# Mutations in a nanobody designed against nucleoside 2-deoxyribosyltransferase

The target, from Alphaproteobacteria: MSRPSIYLAGPEVFLADTVGFFAKKQALCRQFGFEPLAPLDAEHRDGEQPLSRRIYLRNVELARAADLVIANLSPFRGPSADVGTVWEVGFALALGKPVFGYSNDPRSYPERVAAHVHGQPLTRTDGRLFGADKLAVEDFGLADNLMIAECLMETGGMVLAEGNRPQPLDALDLFRVCLHRASERFSGSVLNP

The starting nanobody (VHH): QVQLVESGGGLVQAGGSLRLSCAASGSISSFYSVGWYRQAPGKERELVAAINDFGNTFYADSVKGRFTISRDNAKNTVYLQMNSLKPEDTAVYYCNFGELKPKGGYEYAKEYWGKGTPVTVSS

Predicted structure:
């Protein structure tokens, strides 16, 4: 049959050289026998306003058309994954599509909050962790909010780099890991028949 | 701590063949992927071939039909049979093993790399 398609979710659309970066992801997808669907909205714009709505509609169209999603869930502008990417993950899961996630930051969620939000350790009061803002911080041994972590465990799972050192947002080592895992599901693996 | 040792590289005439081997110091049956990358001078390292723990193989378009990857779990060794070699195949070839370690509800990826074995294909 036709090559299974992958929607490439993640905040890399905000890189200075978005086209060059996605060319690399697309090449990797094809090497593993997948057809990439990249969110490169500049190529699909007409002239109709507003731009935000046209980007939204095209990304939804791509996510609907895809057979699976690979999502970069690395922290973006804070301790958590990009909210647009998280929305797309939830959308794909509701449509029954497999989602394979990765994060280039292996730190636990409390560690991320301490580093990204406060610049100092959290405090424990009455068995709960609190930030300097006096808000509780969840502490379940997960790398992000439990809704993100748990939903991925239901489908393609979540991969982190070993070690405790964050890697750049645009690192591709774990994206390749996600491609290997996806290929087990789609390229003659007998995992599910 | 798995250590990887490549062998089988060298100088060969165009149209010739080479067989690369990558021996691991420990069991390779637990790796989700084993494979070969190459890096030519002035170029980025690129995937050449990989084989997963289910036996599925993946090849770069430039080598498809000419190269064959295989693994021997009993010998902890991965092979790359390179036929119909071209000058464009000249590069340092690195074996790469990928391991997933469960921790805290997640899987943590760890990669191992060989030191590389040079292959030169003369025209």
């Amino acid at each position: 049959m036709s090559r299974p398609s992958i929607y490439l979710a993640g905040p890399e659309v905000f890189l200075a050289d978005t086209v060059g970066f996605f060319a690399k992801k697309q090449a990797l997808c094809r090497q593993f026998g997948f057809e990439p669907l990249a969110p490169l909205d500049a190529e699909h714009r007409d002239g109709e306003q507003p731009l935000s709505r046209r980007i939204y509609l095209r990304n939804v169209e791509l996510a609907r058309a895809a057979d699976l999603v690979i999502a970069n869930l690395s922290p973006f502008r804070g301790p958590s994954a990009d909210v647009g990417t998280v929305w797309e993950v939830g959308f794909a899961l509701a449509l029954g599509k497999p989602v394979f996630g990765y994060s280039n930051d292996p730190r636990s969620y409390p560690e991320r909050v301490a580093a990204h939000v406060h610049g100092q350790p959290l405090t424990r009061t009455d068995g709960r962790l609190f930030g300097a803002d006096k808000l509780a911080v969840e502490d379940f041994g997960l790398a992000d909010n439990l809704m993100i972590a748990e939903c991925l465990m239901e489908t393609g799972g979540m991969v982190l780099a070993e070690g405790n050192r964050p890697q750049p947002l645009d690192a591709l080592d774990l994206f390749r890991v996600c491609l290997h895992r996806a290929s087990e599901r789609f390229s003659g693996s007998v995992l599910n028949p | 701590q798995v250590q990887l040792v490549e062998s089988g590289g060298g100088l060969v005439q165009a149209g010739g063949s080479l067989r690369l081997s990558c021996a691991a110091s420990g069991s390779i049956s637990s790796f989700y992927s084993v494979g070969w990358y190459r890096q030519a001078p002035g170029k980025e390292r690129e995937l050449v071939a990989a084989i997963n723990d289910f036996g599925n193989t993946f090849y770069a378009d430039s080598v498809k039909g000419r190269f064959t990857i295989s693994r021997d779990n009993a010998k902890n060794t991965v092979y790359l049979q390179m036929n119909s070699l071209k000058p464009e195949d000249t590069a340092v070839y690195y074996c790469n093993f990928g391991e997933l370690k469960p921790k805290g509800g997640y899987e943590y990826a760890k990669e191992y790399w060989g030191k590389g074995t040079p292959v030169t294909v003369s025209s």

The site spanned a target helix running from Asp173 to Glu184, a strand from Met158 to Ala161, and nearby loops. The nanobody's CDR1, CDR2 and framework faced the helix, while CDR3 paired with the strand through backbone hydrogen bonds.

All structures and binding effects here came from computational prediction, not from experiments. Residues are numbered sequentially along each chain, not by an antibody scheme. Every mutation was in the nanobody, and each trial built on the current lead, initially the starting design.

## Trial 1: A109V

Checked in silico, A109V looked like a downgrade and was dropped. In CDR3, Ala109 formed backbone hydrogen bonds with target Leu160 and Glu162. Valine kept these and added packing on target Leu174 and Val177. The contacts did not explain the loss, though a branched side chain may have crowded the space.

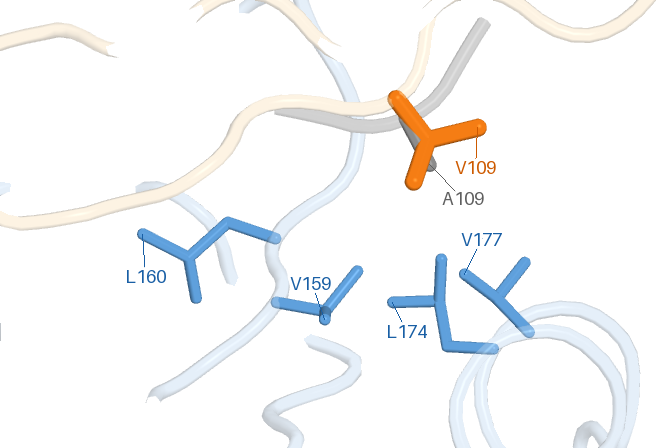
A109V beside target Leu160, Leu174 and Val177, with the old side chain gray, the new one orange and target residues blue. Only one of the repeated predictions is pictured each time, with dashes for its possible hydrogen bonds; the description keeps to bonds found in a majority of the models.

## Trial 2: Y106S

Judged against the current lead, Y106S was predicted to diminish binding and was discarded. In CDR3, Tyr106 lay against target Leu142, Ala143, Ala149, Met158 and Leu160 and hydrogen-bonded to the Ala143 backbone. Serine reached only Met158 and Leu160, probably leaving much of this hydrophobic patch uncovered.

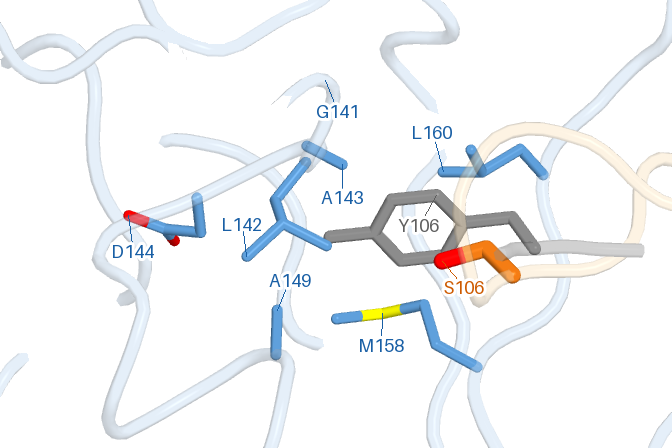
Y106S with target Leu142, Ala143, Ala149, Met158 and Leu160.

## Trial 3: N56R and K103R

The affinity of the N56R and K103R variant was estimated to be higher than the current lead's, and both mutations were carried forward. In CDR2, Asn56 had only brushed the target, whereas the longer arginine hydrogen-bonded to the backbone of target Ser183. In CDR3, Lys103 had no stable partner, while Arg103 formed a salt bridge with target Glu162 as the nanobody's Lys101 and Lys110 lost theirs. Neither mutation was tried alone, so the credit could not be divided.

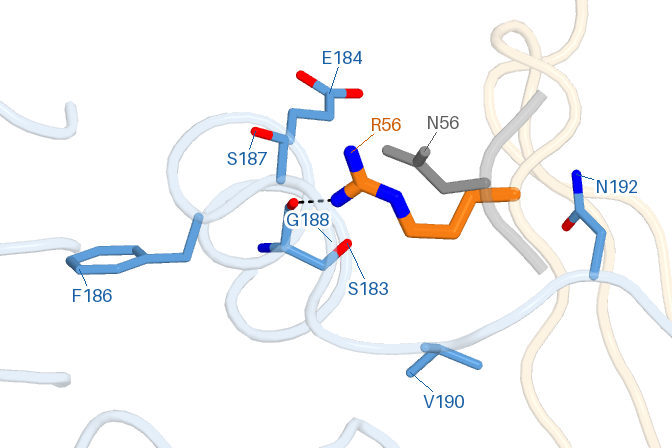
N56R near target Ser183, Glu184 and Ser187.

## Trial 4: G98I

G98I yielded a nanobody predicted to grip more firmly, and it became the current lead. Gly98 in CDR3 had made no lasting contact, but isoleucine settled against target Val177 and His180, plausibly filling a gap beside the helix. The nanobody's Tyr32 and Asn52 also gained hydrogen bonds to target Glu184, while its Ser33 lost one to target His180.

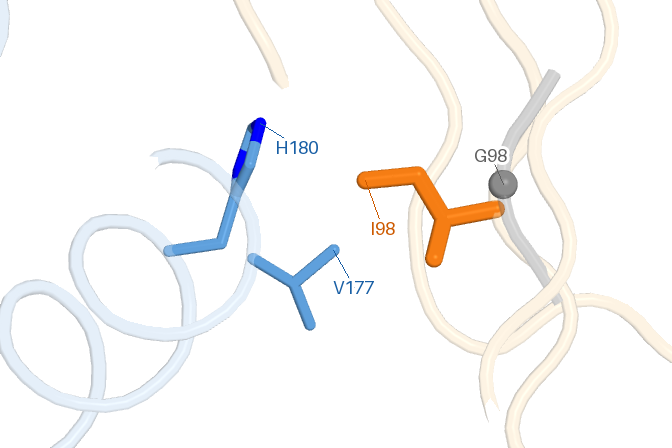
G98I beside target Val177 and His180.

## Trial 5: Y108V and E111K

In predicted affinity, the CDR3 pair Y108V and E111K came out behind the current lead and was not kept. Tyr108 had covered target Leu160 and Glu162, and valine touched only Glu162. Lys111 turned an unfavorable like-charge approach to target Asp173 into a salt bridge, but gave up Glu111's bridge to target Arg176. The pose shifted, breaking the nanobody's links to target Arg3, Glu162 and Glu184. Either mutation could have been responsible.

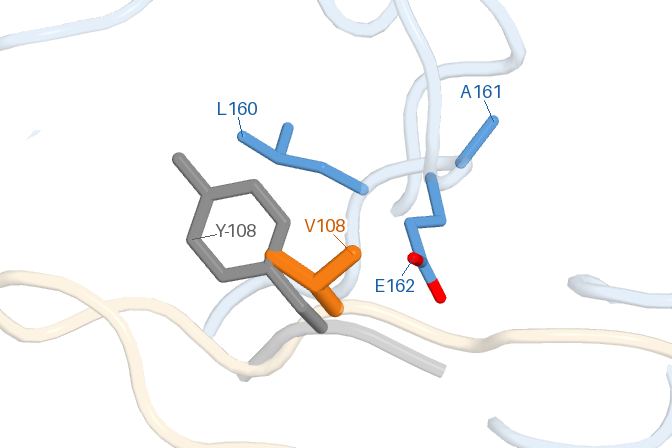
Y108V with target Leu160, Ala161 and Glu162.

## Trial 6: A109L

The computed binding call for A109L was a large loss, and alanine stayed. In the current lead, Ala109 paired with the target strand and rested on target Val177. With leucine, the complex could not be modelled reliably. Together with the valine result, this suggested little spare room between strand and helix.

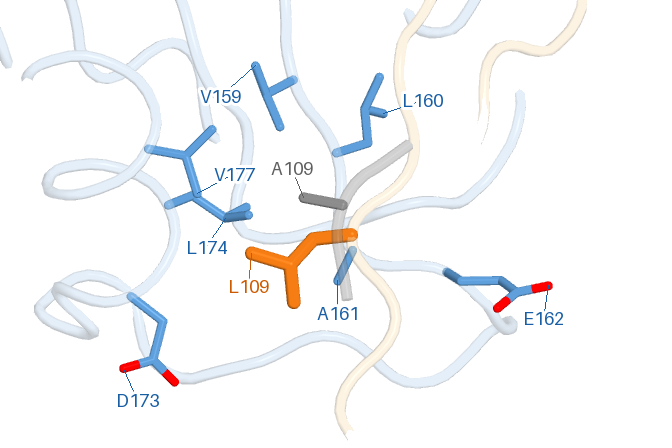
A109L among target Leu160, Glu162, Leu174 and Val177.

## Trial 7: F58W

F58W looked like a wash in silico, so the current lead stood. Phe58 in CDR2 leaned on target Ser183 and Glu184, and tryptophan did the same. A larger ring apparently had little to offer these polar residues.

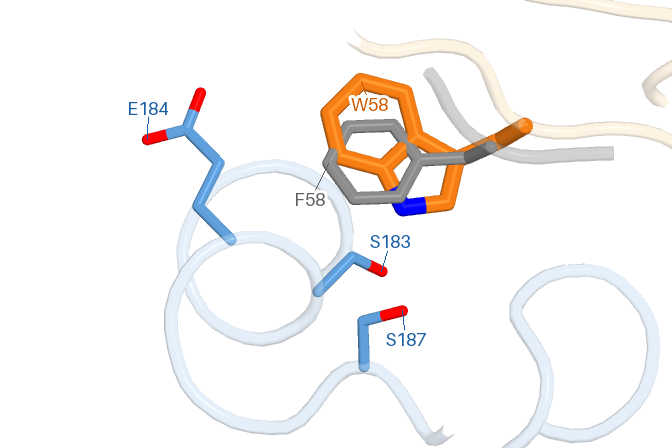
F58W near target Ser183, Glu184 and Ser187.

## Trial 8: N52D

Relative to the current lead, N52D conferred weaker predicted binding and was set aside. Asn52 in CDR2 had hydrogen-bonded to target Glu184. Aspartate is similar in shape, but it probably replaced that attraction with repulsion between neighboring negative charges.

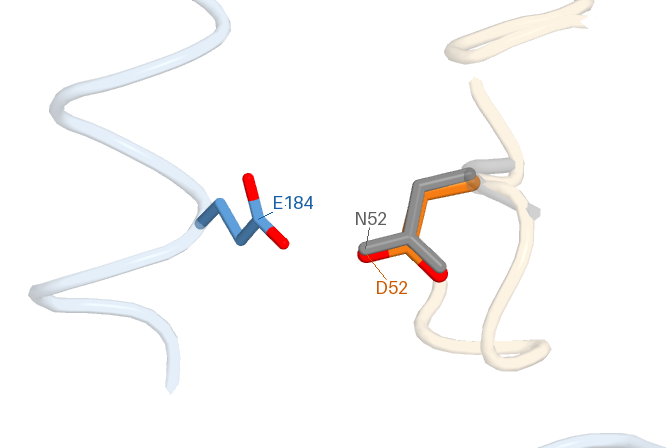
N52D next to target Glu184.

## Trial 9: N96D

The N96D variant's affinity was estimated to be lower than the current lead's, so Asn96 remained. At the base of CDR3, it only grazed target Arg176 and His180. Aspartate formed no stable contact despite the nearby arginine, and the nanobody's Ala109 lost its packing on target Val177. An unpaired charge at the interface may have been costly.

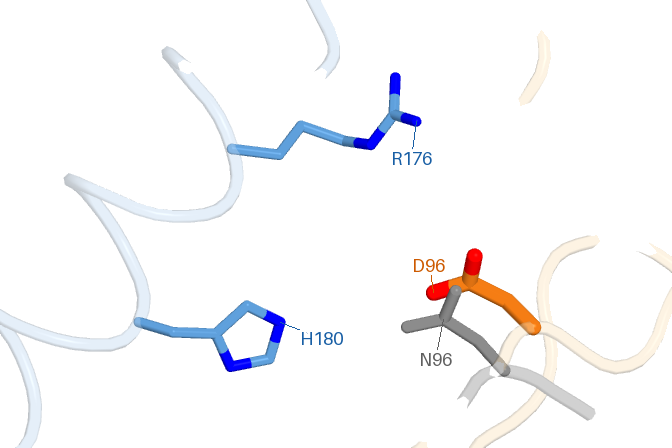
N96D near target Arg176 and His180.

## Trial 10: Y106D

Y106D produced a nanobody expected to hold the target far less firmly, and it was rejected. Aspartate kept none of tyrosine's contacts with the patch around target Leu142, Met158 and Leu160. The pose moved, and the nanobody's Tyr32 and Asn52 lost their hydrogen bonds to target Glu184. As with serine, losing the ring was the likely problem, here compounded by a charge unsuited to a hydrophobic surface.

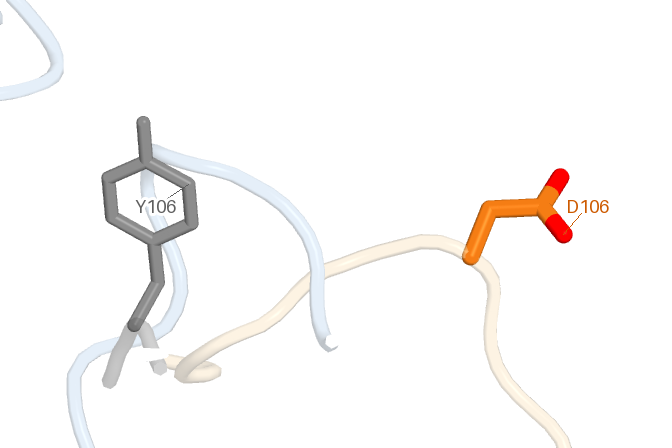
Y106D with the old binder laid onto the new pose and no target residue close enough to draw.

## Trial 11: F58N

The modelled affinity of F58N came out ahead, making this variant the current lead. Phenylalanine's packing on target Ser183 and Glu184 gave way to a hydrogen bond from asparagine to Ser183. Since tryptophan had made no real difference, this polar spot seemed to reward hydrogen bonding over aromatic bulk.

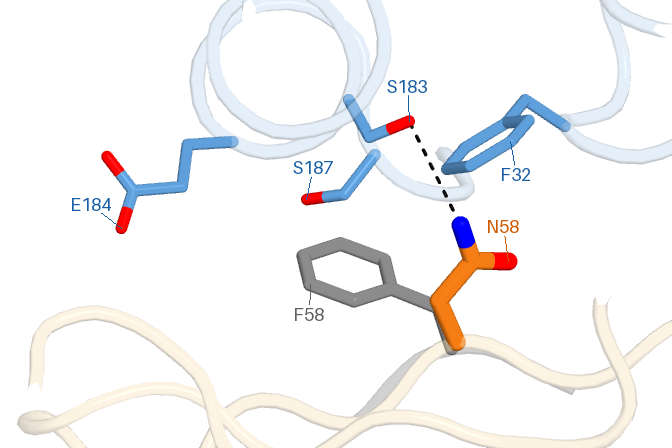
F58N with target Phe32, Ser183, Glu184 and Ser187.

## Trial 12: S33D

For S33D, the predicted change in binding was a large loss, and it was dropped. Ser33 in CDR1 by then made only glancing contact with target His180, whereas aspartate packed against it and formed a hydrogen bond. However, the nanobody's Tyr37 and Ile98 lost their contacts with His180, and its Trp113 came off target Arg176. The new bond apparently displaced more valuable interactions.

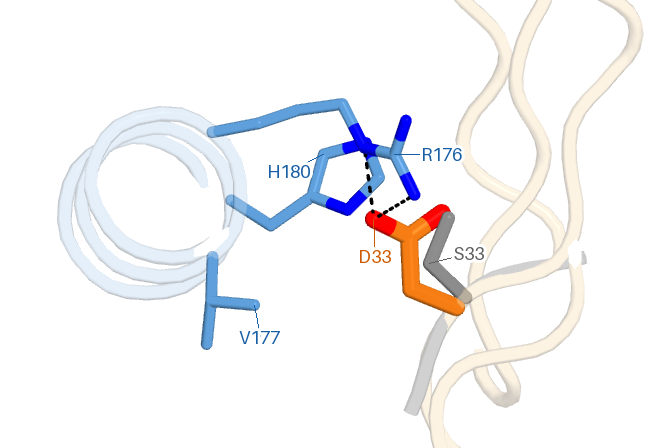
S33D near target Arg176, Val177 and His180, with the old binder laid onto the new pose.

## Trial 13: S33I

In silico, S33I looked like a major downgrade, and serine was retained. Isoleucine pressed on target His180, which serine had scarcely reached. Again the nanobody's Tyr37 and Ile98 lost hold of that histidine, and its Ala109 left target Val177. Similar disruption from a charged and a hydrophobic residue pointed to size as the likely constraint.

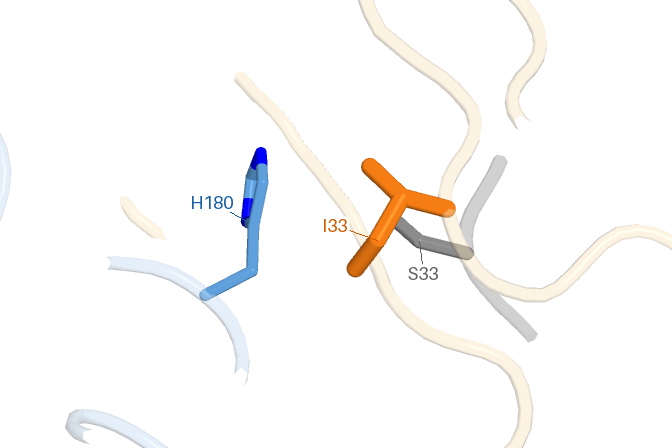
S33I beside target His180.

## Trial 14: G105F

Measured by prediction against the current lead, G105F diminished binding and was not adopted. Gly105 in CDR3 just skimmed target Met153, while phenylalanine packed on both Met153 and Leu142. The added contacts left the loss unexplained, but the loop may have needed glycine's backbone freedom.

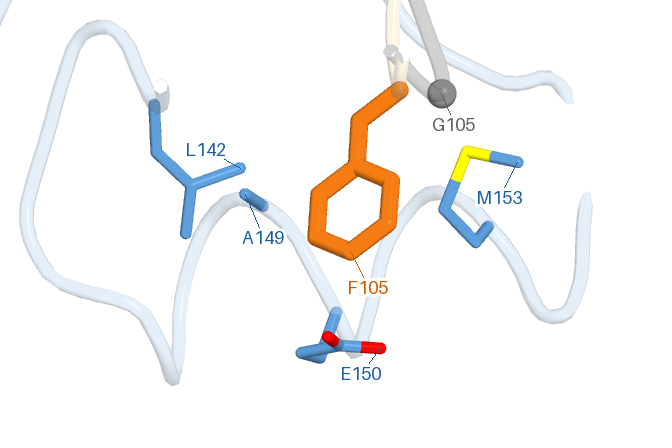
G105F with target Leu142, Ala149, Glu150 and Met153.

## Trial 15: G105E

Affinity for G105E was estimated to fall below that of the current lead, so glycine stayed. Glutamate traded the slight contact with target Met153 for packing on target Leu142. The nanobody's Glu107 gained a salt bridge to target Arg181, but its Tyr37 lost hydrogen bonds to target Arg176 and His180. With such different replacements both faring worse, a need for glycine remained the simplest inference.

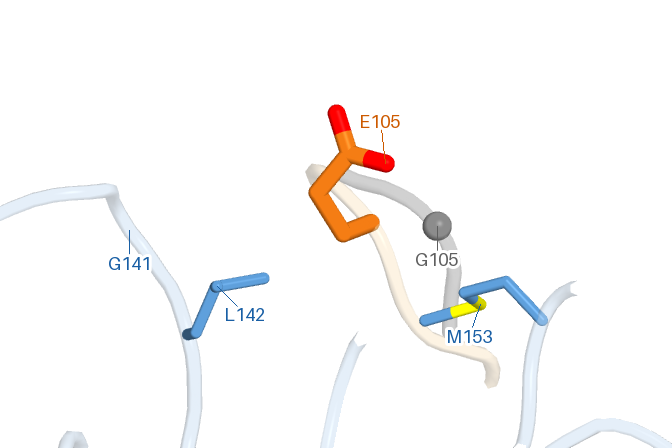
G105E near target Gly141, Leu142 and Met153.

## Trial 16: Y108P

Y108P gave a nanobody predicted to grip much less firmly, and it was discarded. Tyr108 had rested on target Leu160 and Glu162, between the nanobody's strand-pairing residues Glu107 and Ala109. No trustworthy pose emerged with proline. Its ring restricts the backbone and removes the amide hydrogen, which probably disrupted the extended shape needed for pairing.

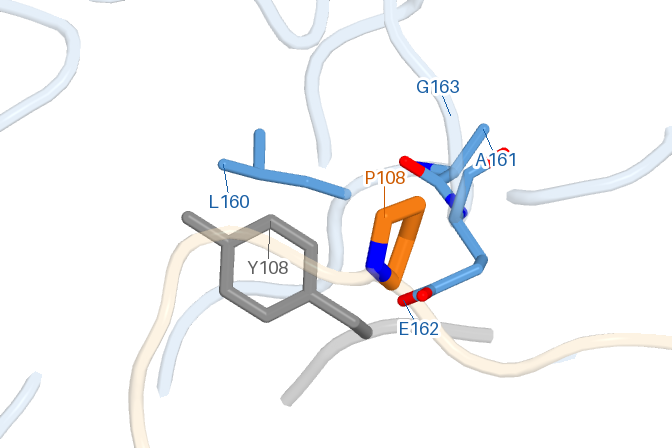
Y108P near target Leu160, Ala161 and Glu162, with the variant laid onto the earlier design's pose.

## Trial 17: N52T and E107Y

Set against the current lead, N52T with E107Y came out behind in computed affinity, and neither was kept. Thr52 hardly reached target Glu184, losing asparagine's hydrogen bond. Tyr107 preserved glutamate's backbone pairing with target Met158 and Leu160 and added packing on target Val159 and Arg181. The lost bond was a plausible cause, but the mutations were not tested separately.

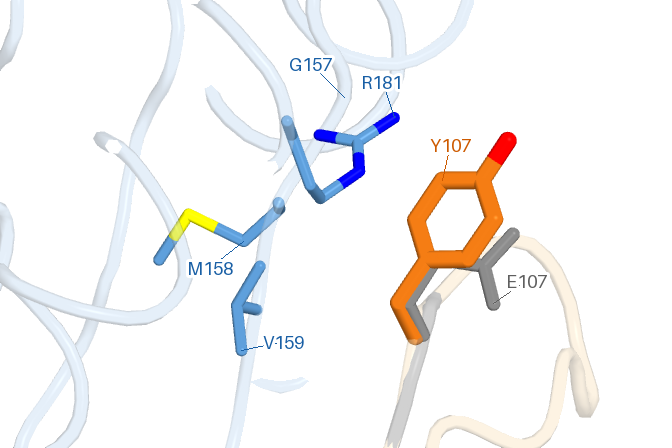
E107Y with target Met158, Val159 and Arg181.

## The best design

The best design carried N56R, F58N, G98I and K103R. It was predicted to bind far better than the start, with a confidently modelled interface.

Final sequence: QVQLVESGGGLVQAGGSLRLSCAASGSISSFYSVGWYRQAPGKERELVAAINDFGRTNYADSVKGRFTISRDNAKNTVYLQMNSLKPEDTAVYYCNFIELKPRGGYEYAKEYWGKGTPVTVSS

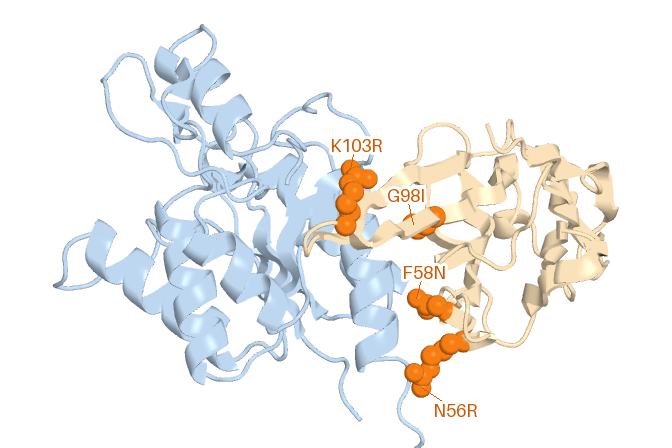
The final complex, with the target pale blue, the binder pale orange and side chains that differ from the start as orange spheres.

## What this target wants from a binder

The predictions favored an extended CDR3 whose residues 107 and 109 paired with the backbone of target Met158, Leu160 and Glu162. That segment did best with glycine at 105, a large aromatic residue at 106 covering the hydrophobic patch, tyrosine at 108 and a small alanine at 109.

Along the target helix, they favored a hydrophobic side chain at nanobody position 98 against Val177 and His180. A small serine at 33 appeared to leave room for it and for the nanobody's Tyr37. Near target Ser183, Glu184 and Ser187, hydrogen bonding was preferred, supplied by the nanobody's Tyr32, Asn52, Arg56 and Asn58. Nanobody Asp61, Arg103 and Glu111 formed salt bridges with target Arg3, Glu162 and Arg176, respectively, though the two new arginines were only assessed together.

The predictions argued against larger residues at nanobody positions 33, 105 and 109, small polar residues at 106, proline at 108, and aspartate at 52 or 96. Extra contacts alone were a poor guide, especially when they displaced existing ones.